Fitting a nanobody to the helices of a DMP19 domain

The surface this nanobody covers is mostly helical. Aromatic and aliphatic side chains lie among charged ones, with polar helix and loop residues off to one side. It belongs to a DNA mimic protein DMP19 C-terminal domain-containing protein from Gammaproteobacteria. Every structure and binding effect here is a model's prediction, and none is an experimental finding.

Target sequence: MTDRLPCRACGHLILPTTAARNDGLCMPCKGGYRQNIEDGKRFHAERRRYLASPQALYWSALVNRVYDGREGFAGLSPAERSYYAVSVLSGEVHNGGFDQYFGNSSGDQYQAARAGLRELEAEDALALLERAAALLFGDGPVPVSQAERQLRMPTWADEPDRDCEAALDALDTRFYALADALGERLLAHARHHALFALDEPDEA

Starting nanobody: QVQLVESGGGLVQPGRSLRLSCAASGYGKIYLLMAWYRQAPGKQRELVASIFLFFFIEYADSVKGRFTISRDNGKNTVYLQMNSLKPEDTAVYYCNVDDTDYWGQGTQVTVSS

This is the structural model for those sequences.
């Protein structure tokens, strides 16, 4: 068996034939992608650790009950409904804005998100959510059905109203500024209702 | 068994946008983790972005600020919105669910003038 040689750039051990072919470099260093490989390994390890946490296990079970459970969202307790609906709202808006929230199946629980934000006393976030709904759907009720919401929402190809798009973007930006405070209220809610195991809050 | 069908790739000029989709199917559960990987010619497959049920979202540094991963659990679908595309983004893009060894055929993205 031939001893392996260190890559002259990163030090990872490679076969002598690889070194001879690549001027002493491993393939990732020769190709300029070594750092992307190392970032991926760290990211994968961090994901695995998070996925084993009580919060992640609770969240996956909760989402699964909504989409794959016999009772769906209606089978959640009031405390679970608030946690689910507000968490989904926050995640969707933070990722792709209110447009994404209302366009995805997540918008089916709009009324529960309103109630949850009110329960959490997140009045600024509630106001932003209601303003976004008014921009997209007017004074009437927000359609419960994803298909109906998508039919009534602007598309980029059909969008004649640049002012509406800009107004939604402004609401998204204001919502981003509330993200930390909303996250703290969600954790306090989860702790109060013992939804999953949490570390004790900061000592007095 | 997991089945993954990627779509939405194409040939575009630098600075343009594409939106990729991946429909995942399998036994009737929501996948916890969905991710996009890419593989350029002569390179290893690398992580581009991942999302865990709306909360834990990660991006490769080379795409942060330009790409957005999202998912629609009602459709069991993950998306990759790719804005401000560069020639360096040229690759076959693959989705993955729950860190499984299952891969689809991928969708080709080519960014060239």
């Amino acid at each position: 068996m031939t001893d392996r040689l260190p890559c002259r750039a990163c030090g990872h051990l490679i076969l002598p034939t690889t070194a001879a072919r690549n001027d002493g470099l491993c393939m990732p260093c020769k190709g300029g992608y070594r750092q992307n490989i190392e970032d991926g390994k760290r990211f994968h390890a961090e994901r695995r650790r998070y996925l084993a946490s009580p919060q992640a296990l609770y969240w996956s079970a909760l989402v699964n009950r909504v989409y794959d459970g016999r009772e769906g969202f209606a089978g959640l307790s009031p405390a679970e409904r608030s946690y689910y609906a507000v968490s989904v709202l926050s995640g969707e808006v933070h990722n792709g804005g209110f447009d994404q929230y209302f366009g995805n199946s997540s918008g089916d629980q709009y009324q529960a998100a309103r109630a949850g934000l009110r329960e959490l006393e997140a009045e600024d976030a509630l106001a932003l959510l209601e303003r976004a709904a008014a921009l997209l759907f007017g004074d009437g009720p927000v359609p419960v059905s994803q298909a109906e919401r998508q039919l009534r929402m602007p598309t980029w190809a059909d969008e004649p109203d640049r002012d509406c798009e800009a107004a939604l973007d402004a609401l998204d930006t204001r919502f981003y500024a509330l993200a930390d405070a909303l996250g703290e209220r969600l954790l306090a809610h989860a702790r109060h209702h013992a939804l999953f195991a949490l570390d004790e809050p900061d000592e007095a | 068994q997991v089945q993954l069908v990627e779509s939405g790739g194409g040939l575009v000029q630098p600075g343009r946008s594409l939106r990729l989709s991946c429909a995942a199917s399998g036994y009737g559960k929501i996948y916890l983790l969905m991710a996009w990987y890419r593989q350029a010619p002569g390179k290893q497959r690398e992580l581009v972005a991942s999302i865990f049920l709306f909360f834990f979202i990660e991006y490769a540094d080379s795409v942060k600020g330009r790409f957005t991963i999202s998912r629609d659990n009602g459709k069991n679908t993950v998306y990759l919105q790719m804005n401000s595309l560069k020639p360096e983004d040229t690759a076959v893009y693959y989705c993955n669910v729950d860190d499984t060894d299952y891969w689809g055929q991928g969708t080709q993205v080519t960014v060239s003038s």

Numbering runs straight along each chain, without an antibody scheme. Swaps are always in the nanobody, and the residues they touch are the target's. Each candidate is made from, and compared with, the best design so far, called the parent.

We begin with F54A/F56Y in CDR2, where Phe54 lies against the target's Val88, Gly91 and Glu92, and Phe56 against Arg47 and Tyr50. The pair is predicted to impair binding, and the model cannot place the nanobody reliably. Alanine gives up a whole ring and tyrosine adds a hydroxyl that may be hard to bury, so either could be responsible.

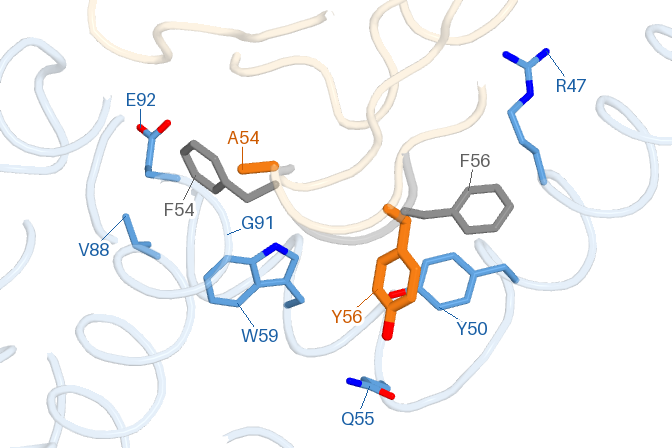
F54A/F56Y overlaid on the parent's pose near target Arg47, Tyr50, Val88, Gly91 and Glu92, with old side chains gray, new ones orange and target residues blue. Each close-up shows one of several predicted models, with close polar atoms joined by dashes; the description keeps to bonds found in a majority of the models.

F55Y/E58R changes two more CDR2 residues: Phe55, which touches the target's Trp59 and Ser87, and Glu58, which rests on Phe43. This candidate underperforms in silico and has no dependable binding geometry. The added hydroxyl and the reversed charge are both plausible causes.

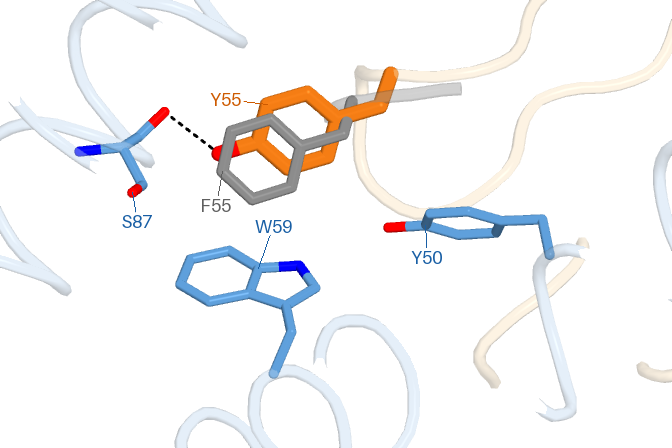
F55Y beside target Tyr50, Trp59 and Ser87.

F55S/F56P replaces the neighboring rings that meet the target's Trp59 and Ser87, and Arg47 and Tyr50. Predicted binding is reduced, with the nanobody's position left uncertain. Much nonpolar surface disappears, and proline may also distort the loop.

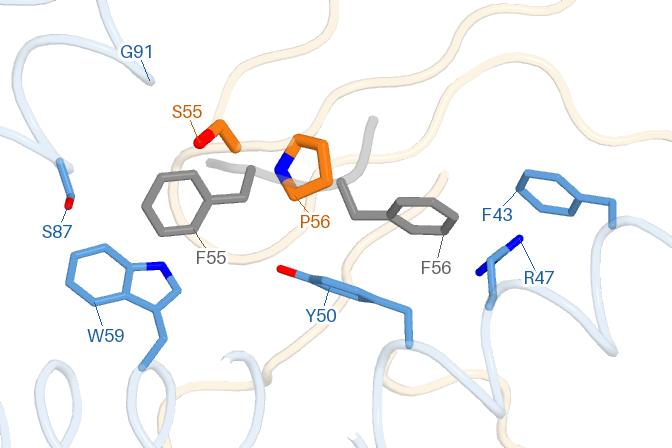
F55S/F56P among target Phe43, Arg47, Tyr50, Trp59 and Ser87.

In G28T/D98E, CDR1's Gly28 only grazes the target's Asp68, while CDR3's Asp98 has no consistent partner. The swaps are predicted to be advantageous, and this becomes the parent. Thr28 still just grazes Asp68 and Glu98 makes no lasting contact, so the contacts do not explain the gain.

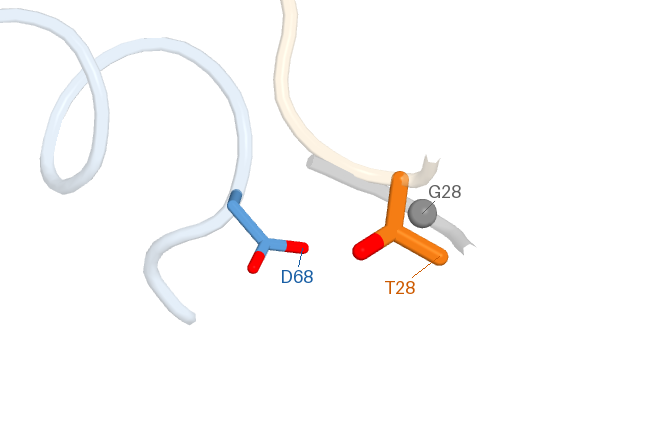
G28T next to target Asp68.

K29P/F55M alters CDR1's Lys29, which leans on the target's Asn64, and Phe55, which lies on Trp59 and Ser87. The pair is predicted to stabilize the complex and is carried forward. Pro29 makes no regular contact, Met55 meets Tyr50, and the nanobody shifts. Its Phe54 gains the target's Asn95, Phe56 gains Phe43 and Asp72 settles against Ser105, while Leu47 leaves Phe43 and Phe52 leaves Ala56. The benefit may come from this reseating, which cannot be assigned to either swap.

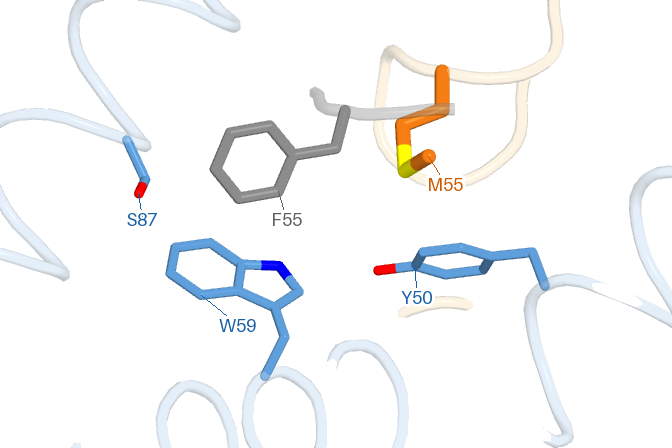
F55M with target Tyr50, Trp59 and Ser87.

P29K/I51F restores lysine in place of Pro29, which stays clear of the target, and enlarges CDR2's Ile51, which brushes the target's Asn95. Predicted binding is sharply reduced, and no convincing complex emerges. Earlier parents carried Lys29, so suspicion falls on Phe51. This position usually faces into a nanobody's core, where a ring could disturb the loop's footing.

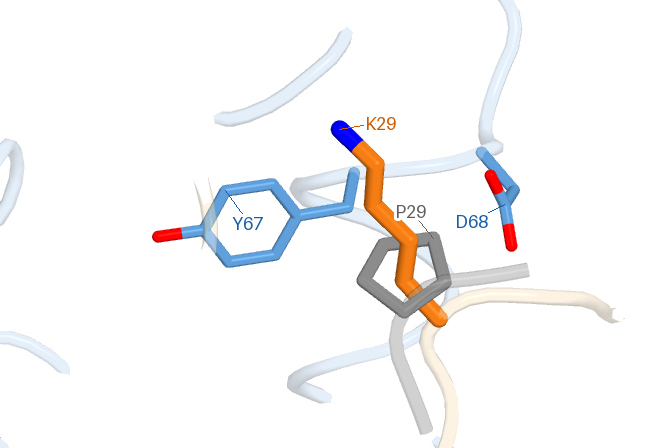
P29K near target Tyr67 and Asp68.

P29W/M55F puts tryptophan at the same non-contacting position and returns phenylalanine in place of Met55, which touches the target's Tyr50. It outperforms the parent in silico and replaces it. Trp29 finds no stable partner and Phe55 only skims Gly91 and His94, leaving the improvement without a clear explanation.

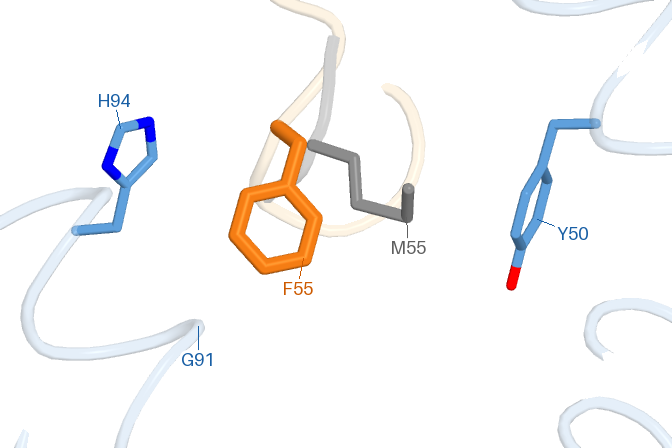
M55F near target Tyr50, Gly91 and His94.

F52Q/F56E makes two CDR2 rings polar. Phe52 sits on the target's Arg47, Tyr50 and Leu51, and Phe56 on Phe43, Glu46, Arg47 and Tyr50. The change is predicted to be severely damaging, and the model loses any clear placement. This patch probably wants broad nonpolar faces, and a glutamate could also be repelled by Glu46.

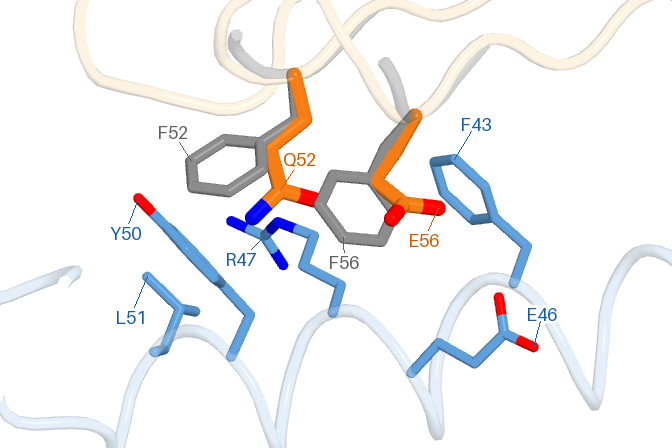
F52Q/F56E overlaid on the parent's pose, with target Phe43, Glu46, Arg47, Tyr50 and Leu51.

I51L/F56I stays hydrophobic at both sites, replacing Ile51, at the edge of the target's Asn95, and Phe56, on the helix from Phe43 to Tyr50. It is predicted to impair binding greatly, again without a trustworthy geometry. Hydrophobicity alone seems insufficient: isoleucine lacks a flat face, and leucine branches differently from the residue it replaces. Either mismatch could matter.

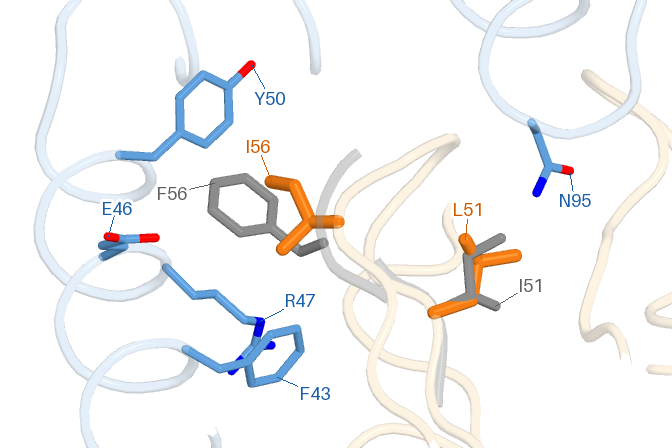
I51L/F56I overlaid on the parent's pose, with target Phe43, Glu46, Arg47, Tyr50 and Asn95.

L33Q is a single swap in CDR1, where Leu33 rests against the target's Phe43. It underperforms badly in silico. Gln33 forms a hydrogen bond to Arg47, but the nanobody moves. Its Phe52 loses the target's Arg47, Leu53 loses Tyr50 and Phe54 loses Asn95, while Thr28, Phe55 and Ile57 pick up Asp68, Trp59 and Asn95, respectively. Leucine's snug nonpolar fit is apparently worth more than the new bond.

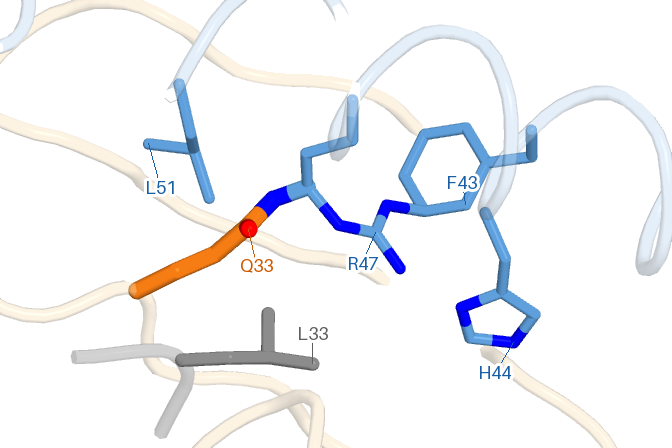
L33Q among target Phe43, His44, Arg47 and Leu51.

S50G/I51Y changes two CDR2 residues in light contact, Ser50 with the target's Phe43 and Ile51 with Asn95. The pair is predicted to destabilize the complex strongly, and the binding mode is unresolved. Glycine may loosen the strand, and tyrosine may crowd the space that isoleucine fills.

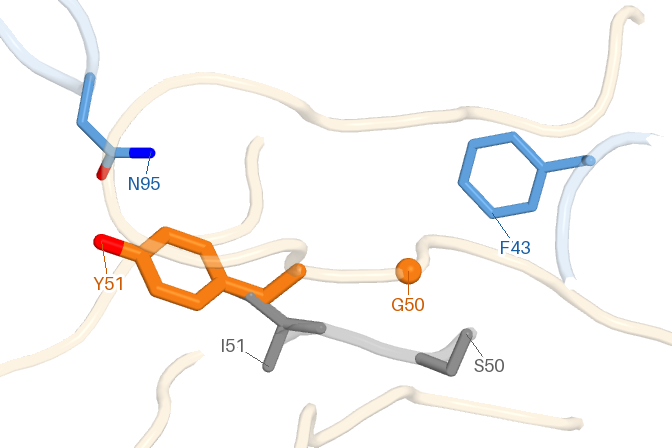
S50G/I51Y with target Phe43 and Asn95.

Y31F removes a hydroxyl from CDR1's Tyr31, which touches the target's Leu51 and Ser60 and hydrogen bonds to the backbone of Ala56. Predicted binding is improved, making this the new parent. Phe31 lies against Trp59, Ser60 and Val63, and the nanobody's Lys64 gains a salt bridge to the target's Asp39. Without the hydroxyl, the ring seems free to settle on a more hydrophobic spot.

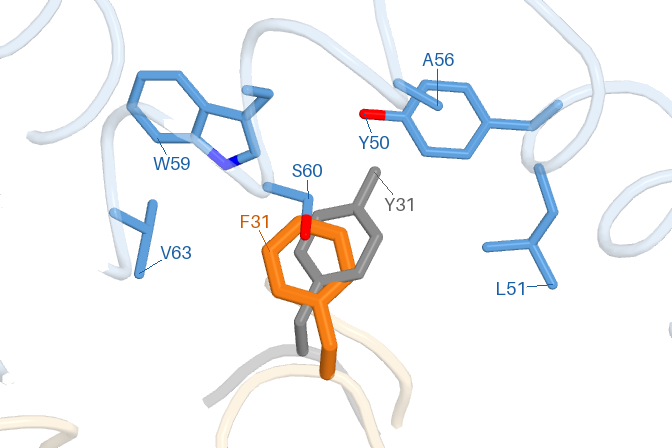
Y31F with target Leu51, Ala56, Trp59, Ser60 and Val63.

F54H puts a smaller, polar ring in place of Phe54, which covers the target's Gly91, Glu92 and Asn95. The swap is predicted to impair binding. His54 keeps those neighbors and even adds a hydrogen bond to Glu92, which probably fails to repay the cost of taking a polar ring out of water.

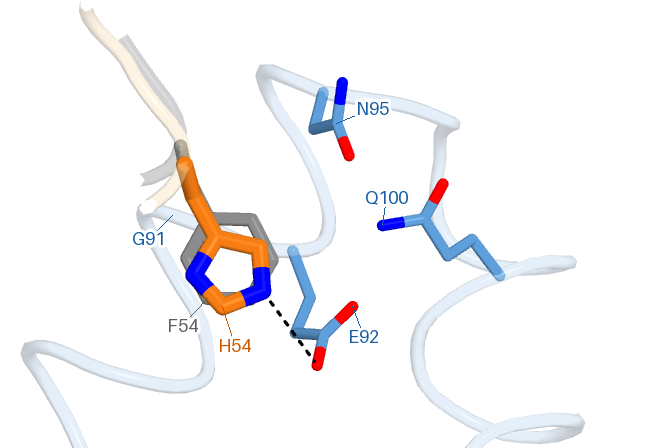
F54H with target Gly91, Glu92, Asn95 and Gln100.

F31L/F54H combines that histidine with a leucine in place of Phe31, the ring on the target's Trp59, Ser60 and Val63. This candidate also underperforms the parent in silico. Leu31 keeps Ser60 and Val63 but misses Trp59, and His54 touches only Gly91 and Asn95. Losing the tryptophan contact may hurt, though histidine alone already carries a penalty.

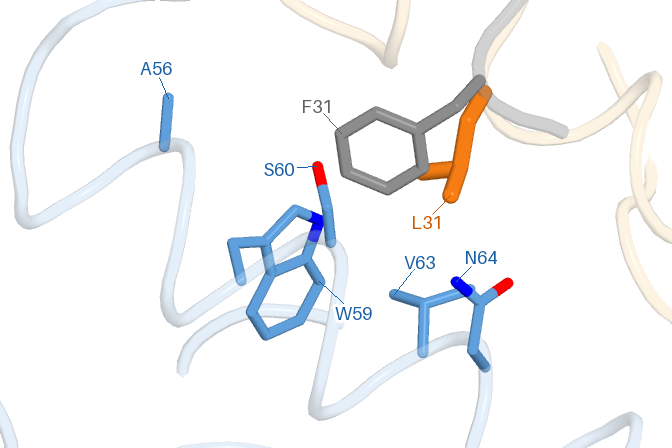
F31L near target Trp59, Ser60 and Val63.

S50Q lengthens Ser50, which just reaches the target's Phe43. Predicted binding is essentially unchanged, and the parent stays. Gln50 makes fuller contact with Phe43, while the nanobody's Asn73 loses the target's Tyr67, so the effects may cancel.

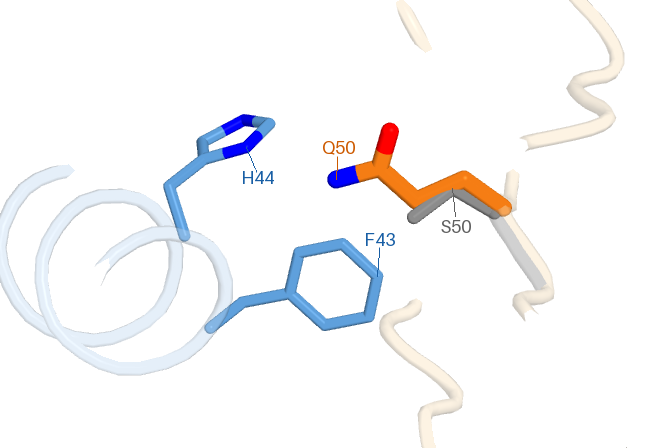
S50Q beside target Phe43 and His44.

F54I/E98M replaces Phe54, on the target's Gly91, Glu92 and Asn95, and Glu98, which in this parent forms a salt bridge with Arg47. The pair is predicted to be highly damaging and yields no credible placement. A flat ring and a charge pair vanish together, so their costs cannot be separated.

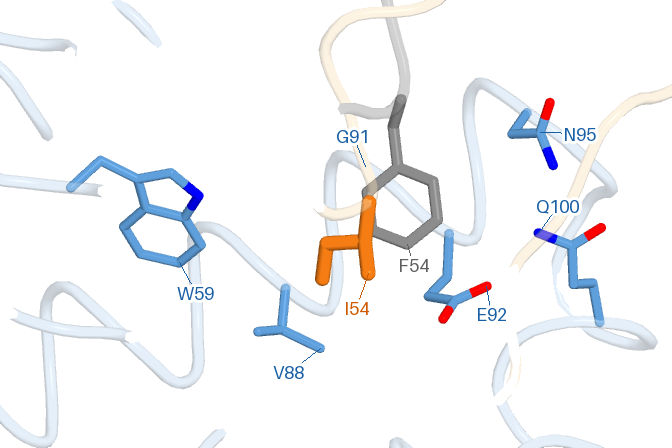
F54I near target Gly91, Glu92 and Asn95.

L33Y puts an aromatic side chain where Leu33 meets the target's Phe43. Predicted binding falls steeply, and the model cannot settle on a complex. Taken with the glutamine result, this suggests a site suited to a compact nonpolar residue.

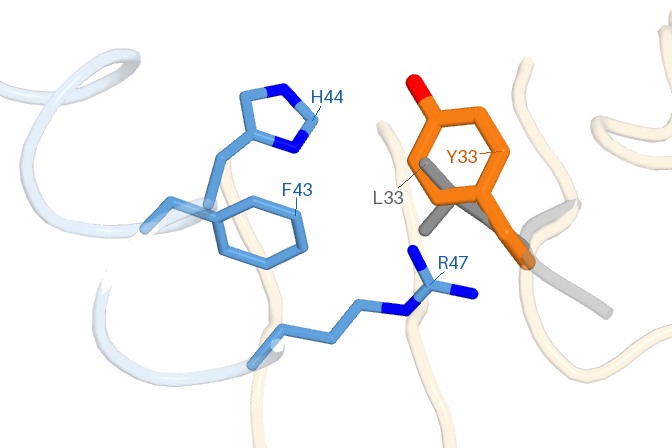
L33Y overlaid on the parent's pose, with target Phe43, His44 and Arg47.

The best design overall is the Y31F candidate, which carries G28T/K29W/Y31F/D98E relative to the start. It far outperforms the starting nanobody in silico, and its interface is modelled with confidence.

Final nanobody: QVQLVESGGGLVQPGRSLRLSCAASGYTWIFLLMAWYRQAPGKQRELVASIFLFFFIEYADSVKGRFTISRDNGKNTVYLQMNSLKPEDTAVYYCNVEDTDYWGQGTQVTVSS

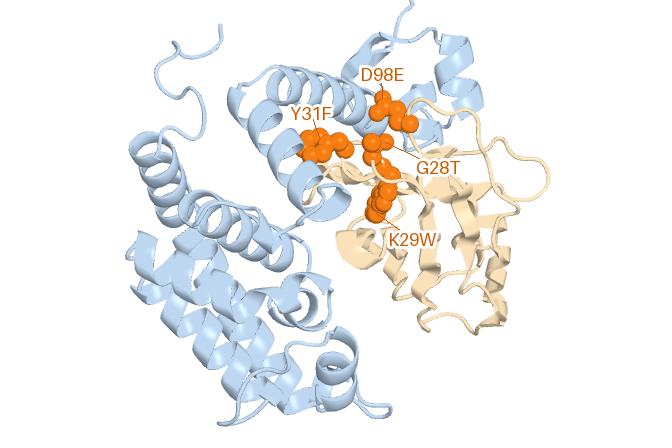
The final complex, with the target pale blue, the nanobody pale orange and side chains that differ from the start as orange spheres.

For this target, the predictions favor a hydrophobic center built from CDR1 and CDR2. The nanobody's Phe52 and Phe56 cover the target helix bearing Phe43, Arg47, Tyr50 and Leu51, with Leu53 and Phe55 also on Tyr50. Single swaps give the clearest guidance: leucine at nanobody position 33 against Phe43, phenylalanine at 31 against Trp59 and Val63, and phenylalanine at 54 over Gly91, Glu92 and Asn95.

Polar contacts surround that center. The nanobody's Glu98 and Lys64 pair with the target's Arg47 and Asp39, and its framework residues Ile69, Arg71, Asp72 and Gly74 hydrogen bond to the region formed by Asn95, Asn104, Ser105 and Gln146, although none of these is tested alone. Nanobody positions 29, 50 and 55 allow some variety. The predictions argue against trading nonpolar packing for a hydrogen bond at 31, 33 or 54, and against tyrosine at 33. They also favor leaving Ile51, Phe52 and Phe56 alone, though that evidence comes only from paired swaps.